Design review of a minibinder against a bacterial methylated-DNA-[protein]-cysteine S-methyltransferase DNA binding domain

The target was a bacterial protein containing the DNA binding domain of a methylated-DNA-[protein]-cysteine S-methyltransferase, and the sequence used may be only one domain of it.

Target sequence: MNARPGGGAQPHDRPNQETDVAPARSPRPAARSPRSFGSRVYGLVRRIPRGRVVSYGGVAAMLGSPRAARGVGYALSALGPETNVPWWRVVNRNGEISIKGDPALAALQRSLLKKEGVSFSRAGRIDWTRFGWRGPRGGASA

Starting binder, 72 residues: SLSPAEIERRVEAYEAWMKAMRKFFIAQLEENPDAGDAGDPDLEGLTNEELLAAARREQMEFFEPFLRRLLQ

This is the structural model for those sequences.
């Protein structure tokens, strides 16, 4: 299976080798492929401004797949330590960071957000009205 | 260029990072699931297991360039 299809008609059926790029005309949305969905997650998350946050479900909704919050988290879990994707700007829908799973990464995420000017209440929650991002055009946030 | 011991330490740190990231994000999702995940519906025909497996494959794809740069 080769995703560099090419619109037009050629060139890759993706080939060009066997292409590595999805064709422009596809009956199936790219969002159904986990790799393609993950790339869309990374592209959107890169657009979250410094000092703003989005929930996992909010990212999924902005990508047109509102039921895909778990897929968003799984895509972020794949990122290496040298990534330029600002994964720390994605938090759960309560504006919280759970220490379960890995307390050191929870502390890191909290620290990175604080460096960007995000504050946490005494209960450890981020105020969505102050810090929530509405999406690239301001209308698609959850 | 890095010594073999330093290469080993950096590979181990990278693998530890990958493991920590998986555990961290799985826990975030399990502790406070979004309303859209109620009943664990398939993501457009993919199960959570398939999505997790895809993420692990992607981690290995990120690892290869890291290792290549480290060995230069």
């Amino acid at each position: 299976m080769n995703a560099r299809p090419g619109g037009g008609a050629q060139p890759h059926d993706r080939p060009n080798q066997e292409t590595d790029v999805a064709p422009a005309r596809s009956p199936r949305p790219a969002a159904r492929s986990p790799r393609s969905f993950g790339s869309r997650v990374y592209g959107l998350v890169r657009r979250i401004p410094r000092g703003r946050v989005v929930s996992y479900g909010g990212v999924a909704a902005m990508l047109g797949s509102p039921r895909a919050a778990r897929g968003v988290g799984y895509a972020l879990s794949a990122l290496g330590p040298e990534t330029n994707v600002p994964w720390w700007r994605v938090v759960n829908r309560n504006g919280e960071i759970s220490i379960k799973g890995d307390p050191a990464l929870a502390a890191l995420q909290r620290s990175l957000l604080k460096k960007e000017g995000v504050s946490f209440s005494r209960a450890g929650r981020i105020d969505w009205t102050r810090f929530g991002w509405r999406g690239p055009r301001g209308g698609a946030s959850a | 260029s890095l010594s073999p011991a330093e290469i080993e330490r950096r590979v181990e740190a990278y693998e530890a990072w990958m493991k920590a990231m998986r555990k961290f994000f799985i826990a975030q999702l399990e502790e406070n699931p979004d309303a859209g995940d109620a009943g664990d519906p398939d993501l457009e025909g993919l199960t959570n297991e398939e999505l997790l497996a895809a993420a692990r494959r992607e981690q290995m794809e990120f690892f290869e360039p890291f290792l290549r740069r480290l060995l230069q």

The site centred on the target's helical stretch from Ala69 to Ala78, bordered by Tyr56, Pro81, Trp87 and Leu105, and by an arginine-rich flank around Pro34 and Phe37. The binder met it with two helices and their connecting loop. All structures and binding outcomes here were computed predictions, never measurements. Each trial was compared with the parent, the best design up to that point.

Trial 1. With R22K, in helix 1, the target was predicted to be held about as tightly. Arginine and lysine alike only grazed target Ser77, so the swap kept the positive charge at a position that did little at the interface. The parent stayed.

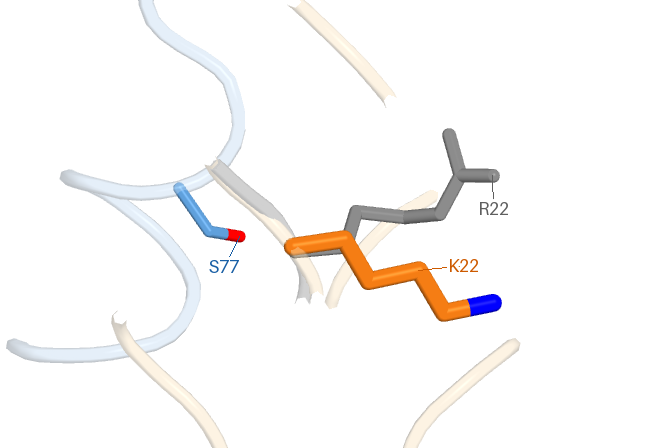
R22K beside target Ser77, with the old side chain gray, the new one orange and the target's residues blue. Dashes in these pictures mark polar contacts in a single prediction; a bond that most other predictions lack is treated as absent in the text.

Trial 2. After W17L in helix 1 and A35G in the loop, predicted binding fell sharply. Binder Trp17 had hydrogen-bonded to the backbone of target Leu79 and rested against Gly80, Pro81, Trp87, Leu105 and Leu108. Leucine, smaller and without the ring NH, kept only Pro81. Gly35 gave up just a faint touch on target Arg93, making the tryptophan the likelier loss. Both replacements were dropped.

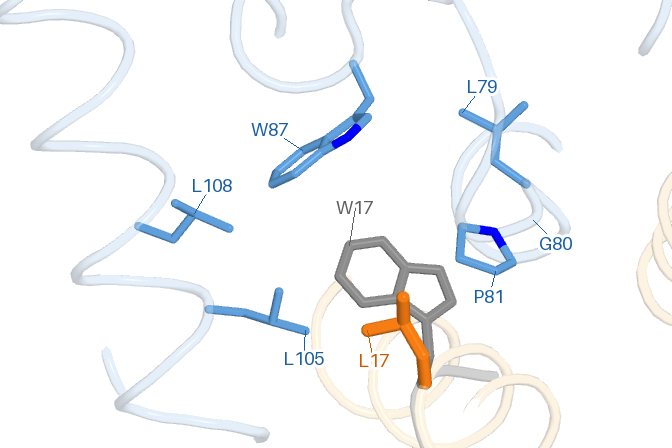
W17L with target Leu79, Gly80, Pro81, Trp87, Leu105 and Leu108.

Trial 3. W17M, paired with N48W in helix 2, seemed to diminish modelled affinity greatly. Met17 also kept only target Pro81, while binder Trp48 settled against target Tyr74, which the asparagine had merely brushed. Neither this trial nor the previous one isolated position 17, but together they suggested that an aliphatic chain could not stand in for the broad indole ring. The parent was kept.

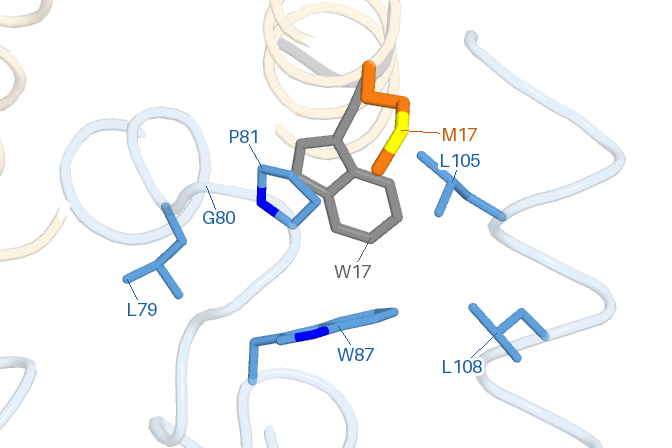
W17M with target Leu79, Gly80, Pro81, Trp87, Leu105 and Leu108.

Trial 4. Q28F in helix 1 and F62R in helix 2 boosted predicted affinity, and the pose shifted. Binder Gln28 had touched target Tyr56 and hydrogen-bonded to the Ser98 backbone. Phenylalanine instead lay against Tyr56, Ala69, Arg70 and Gly73, a surface plausibly suited to a flat ring because alanine and glycine leave it room. Binder Phe62 had contacted target Tyr42, Ala78 and Leu79, whereas arginine kept Ala78 and hydrogen-bonded to its backbone. The credit could not be divided, and the pair became the parent.

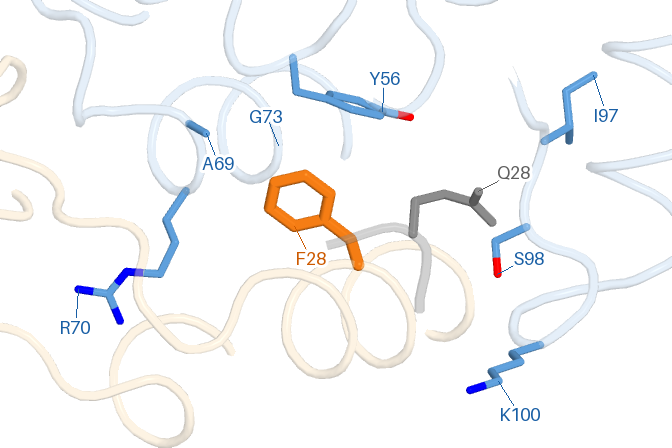
Q28F with target Tyr56, Ala69, Arg70, Gly73, Ile97, Ser98 and Lys100.

Trial 5. In a word, the prediction for the loop replacements A35V and L43N was neutral. Binder position 35 lost its backbone hydrogen bond to target Arg70, and Asn43 only skimmed target Tyr74, where leucine had packed. Neither contact appeared essential in this pose, and the parent stood.

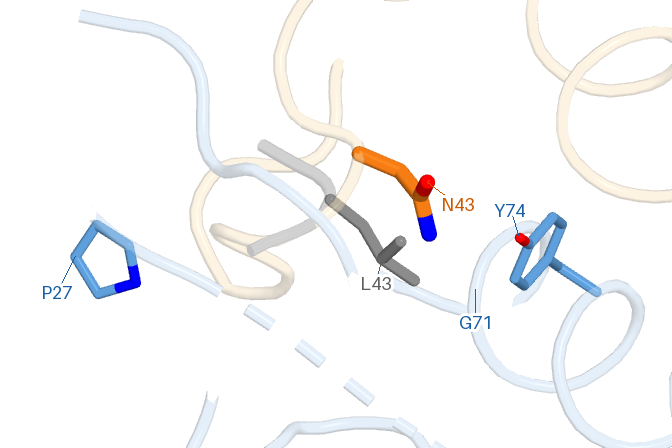
L43N with target Pro27, Gly71 and Tyr74.

Trial 6. With A35Y and A38Y in the loop, the target was expected to be held more weakly. Tyr35 traded the backbone hydrogen bond to target Arg70 for packing against it. Tyr38, replacing an alanine that hardly reached target Ala68, hydrogen-bonded to Arg70 and touched Gly71. The pose shifted, and binder Leu29 and Leu51 lost Arg70, so the rings may have displaced existing contacts. Neither was retained.

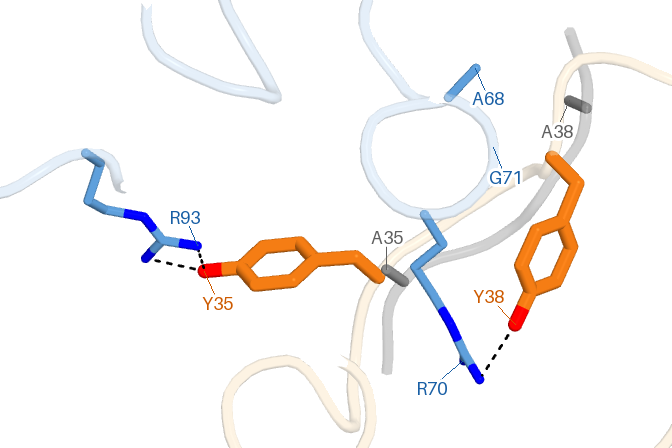
A38Y and A35Y with target Ala68, Arg70, Gly71 and Arg93, the old binder laid onto the new pose.

Trial 7. Predicted binding after Q59D, in helix 2, was essentially unchanged. Glutamine had hydrogen-bonded to the backbone of target Ser77, and the shorter aspartate made no lasting contact. Binder Arg22 picked up a hydrogen bond to Ser77, perhaps compensating. The parent remained.

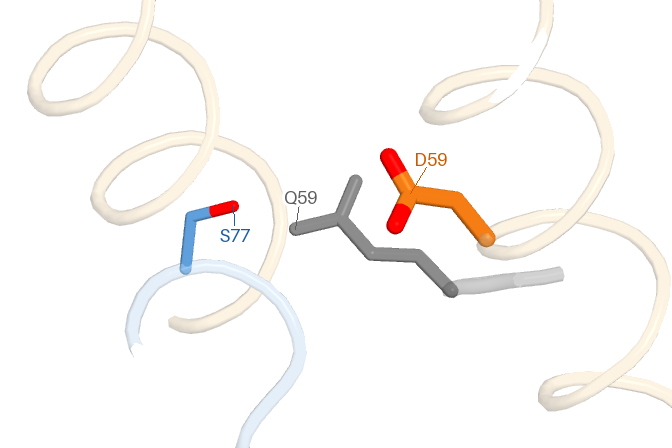
Q59D beside target Ser77.

Trial 8. D42F and L43F, both in the loop, seemed to leave modelled affinity intact, though the pose moved. Binder Asp42 had been marginally near target Pro27, and Phe42 found no stable partner. Phe43 kept the leucine's contact with target Tyr74 and added Gly71. The extra hydrophobic surface brought no evident gain and was not carried forward.

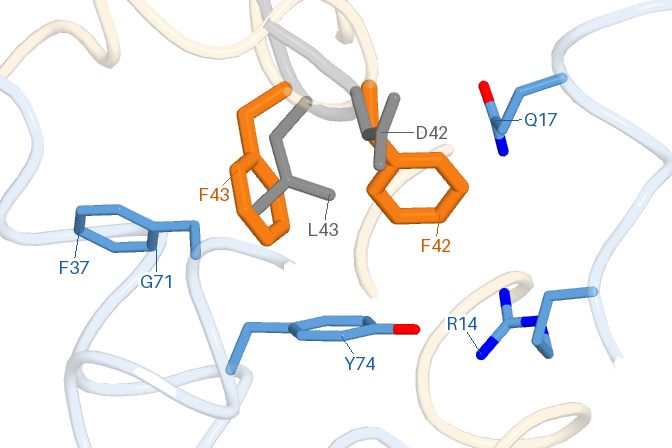
D42F and L43F with target Arg14, Gln17, Phe37, Gly71 and Tyr74, the old binder laid onto the new pose.

Trial 9. The R62M replacement spared predicted affinity. Methionine lost the hydrogen bond to the backbone of target Ala78 and only brushed Ala78, Leu79 and Gly80. That bond therefore looked dispensable, which indirectly pointed to binder Phe28 as the more useful half of trial 4. The parent kept Arg62.

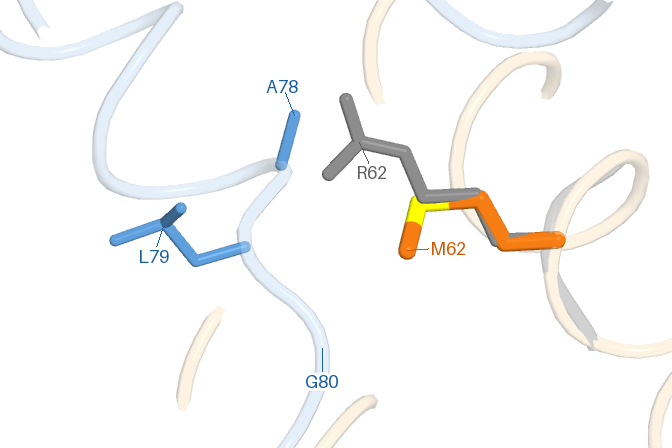
R62M with target Ala78, Leu79 and Gly80, the old binder laid onto the new pose.

Trial 10. A20G, in helix 1, could be summed up as neutral in the model. Alanine had sat against target Asp102 and Leu105, which glycine scarcely reached. Binder Met21 regained Leu105, possibly covering for the missing methyl group. The parent was unchanged.

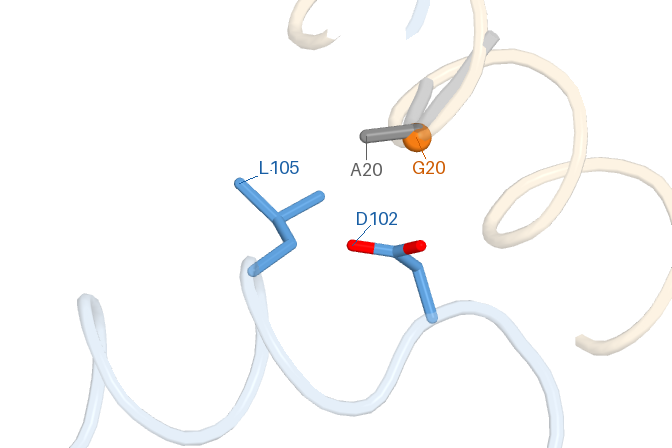
A20G with target Asp102 and Leu105.

Trial 11. With E61W in helix 2, the predicted hold on the target was far weaker. Glutamate had formed a salt bridge with target Arg28, and tryptophan made no consistent contact. That bridge had also vanished without cost in trials 5, 8 and 9, so its loss was an insufficient explanation. More likely the bulky ring unsettled the pose, which shifted and took binder Phe24 off target Tyr56 and Ser77. The replacement was discarded.

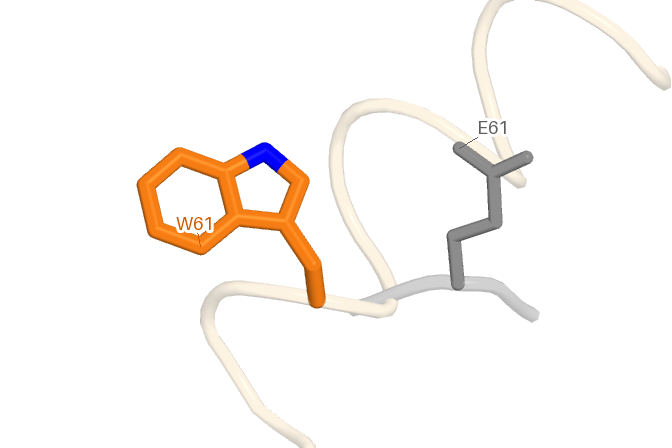
E61W, the old binder laid onto the new pose, with no target residue near enough to draw.

Trial 12. After E44R in the loop, predicted binding improved. Neither side chain contacted the target steadily, so the effect was presumably indirect. In the shifted pose, binder Met21 returned to target Trp87 and Leu105, and binder Asp40 formed a salt bridge with target Arg40, while binder Leu43 left target Tyr74. The contacts did not reveal why reversing the charge caused this. The design became the parent.

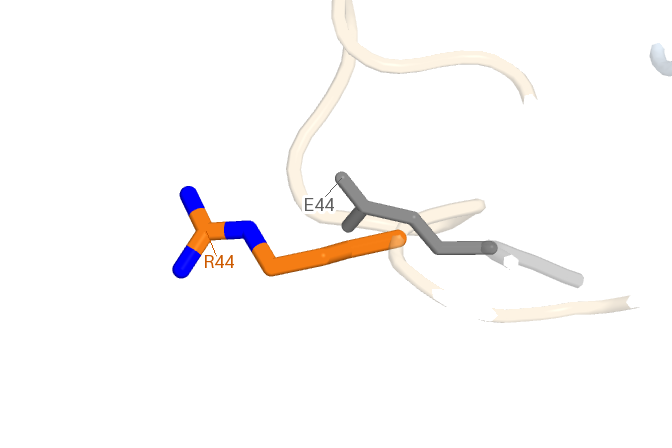
E44R, with no target residue near enough to draw.

Trial 13. P41E in the loop and R69W in helix 2 seemed to diminish modelled affinity. Proline and arginine had lightly touched target Arg32 and Glu82, respectively, and neither new residue found a regular partner. The pose shifted, parting binder Met21 from target Trp87 and breaking the bonds from binder Asp40 to target Arg40 and Ser65. Either replacement could have been responsible, and both were dropped.

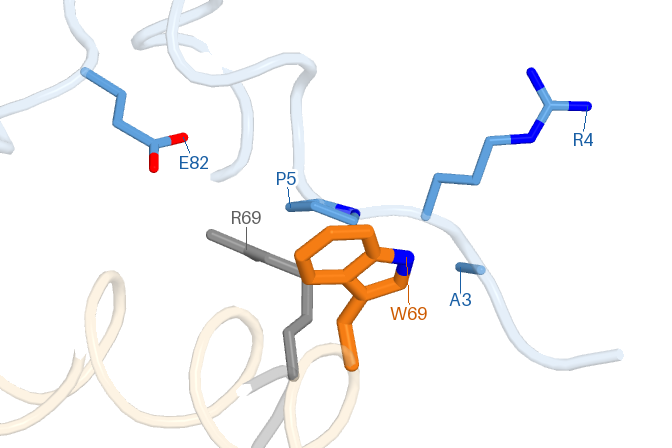
R69W with target Ala3, Arg4, Pro5 and Glu82.

Trial 14. P41V alone severely compromised predicted affinity. Valine lost the proline's slight touch on target Arg32, and the binder took a different pose. So small a contact hardly explained the change. Proline's ring restricts the backbone and probably held the loop in shape, which would also fit trial 13. The parent was retained.

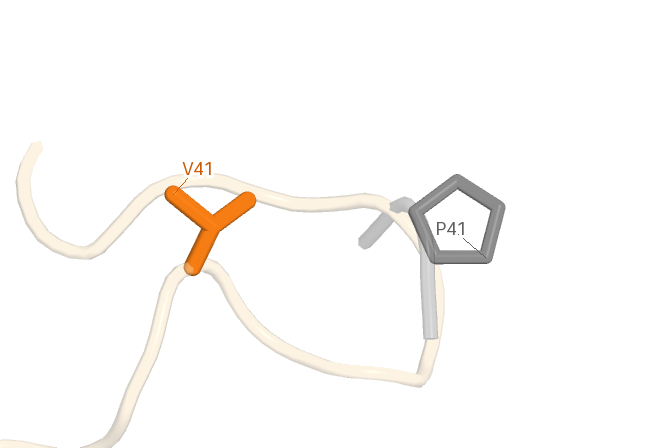
P41V, the old binder laid onto the new pose, with no target residue near enough to draw.

Trial 15. For M21H in helix 1 with L43P in the loop, the predicted verdict was far worse, and the model could not place the binder reliably. Binder Met21 had lain against target Ser77, Trp87 and Leu105, and binder Leu43 now against target Pro34, Phe37, Ala68 and Gly71. Polar histidine may have suited the first patch poorly, or proline may have distorted the loop, but the two were not separated. Neither was kept.

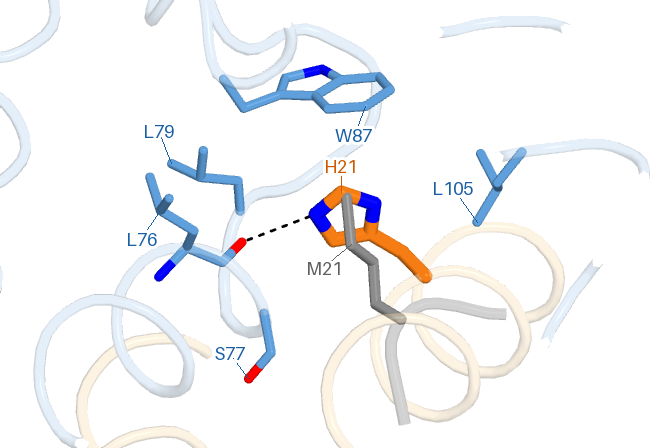
M21H with target Leu76, Ser77, Leu79, Trp87 and Leu105.

Trial 16. With D40S in the loop and R69T in helix 2, a weaker hold was predicted. Binder Asp40 had touched target Phe37, paired with Arg40 and hydrogen-bonded to Ser65, whereas uncharged serine only grazed Phe37 and Ala68. Thr69 lost the faint contact with target Glu82, and binder Met21 left target Trp87 and Leu105 as the pose shifted. The missing carboxylate was a plausible cause, although trial 13 had also removed Arg69. The parent stayed.

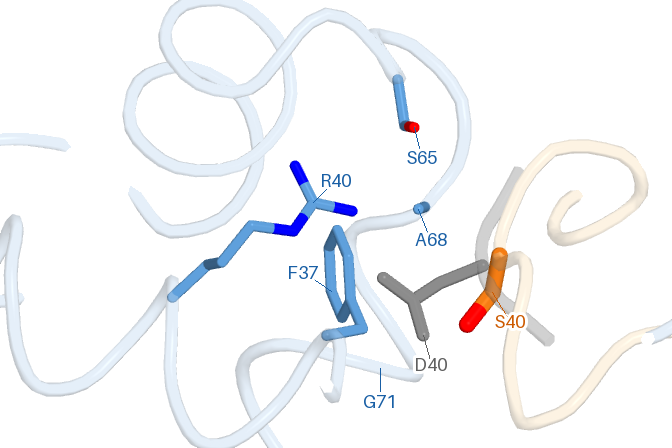
D40S with target Phe37, Arg40, Ser65, Ala68 and Gly71.

Trial 17. Predicted binding after L29I, in helix 1, was reduced. Leucine had only skimmed target Arg70, and isoleucine made no persistent contact, which explained little. Branching next to the backbone may have fitted this end of the helix less well. The replacement was not adopted.

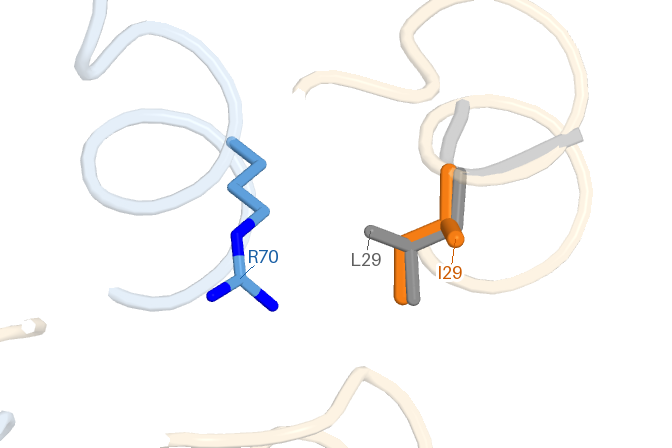
L29I beside target Arg70.

The best design was that of trial 12, carrying Q28F, E44R and F62R. It was predicted to bind far better than the start, with a confidently modelled interface.

Final binder: SLSPAEIERRVEAYEAWMKAMRKFFIAFLEENPDAGDAGDPDLRGLTNEELLAAARREQMERFEPFLRRLLQ

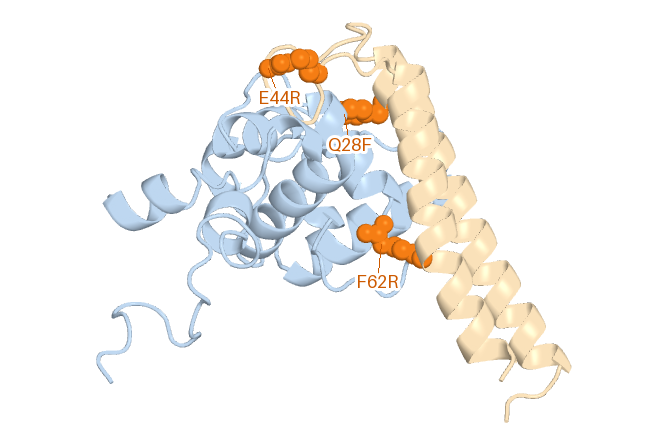
The final complex, target pale blue and binder pale orange, with side chains that differ from the start as orange spheres.

The predictions favored a large hydrophobic face on helix 1. Binder Trp17 covered target Gly80, Pro81 and Trp87 while bonding to the Leu79 backbone, and Met21 reached Trp87 and Leu105. The binder's aromatic Phe24, Phe25 and Phe28 spanned target Tyr56 and the surface from Ala69 to Ser77. On the target's basic flank, the favored design placed binder Asp37 against Arg70, Asp40 and Asp42 against Arg40, and Glu58 and Glu61 against Arg35, with Leu43 on the patch around Phe37. Many of these contacts were never tested singly.

Away from direct contact, the predictions preferred Pro41 and Leu29 in the binder, and arginine over glutamate at 44. Positions 20, 22, 59 and 62 tolerated the replacements tried. The clearest things to avoid were valine at 41 and tryptophan at 61. On the less certain evidence of paired replacements, the predictions also disfavored aliphatic residues at 17, tyrosines at 35 and 38, histidine at 21 with proline at 43, and giving up Asp40 or Arg69.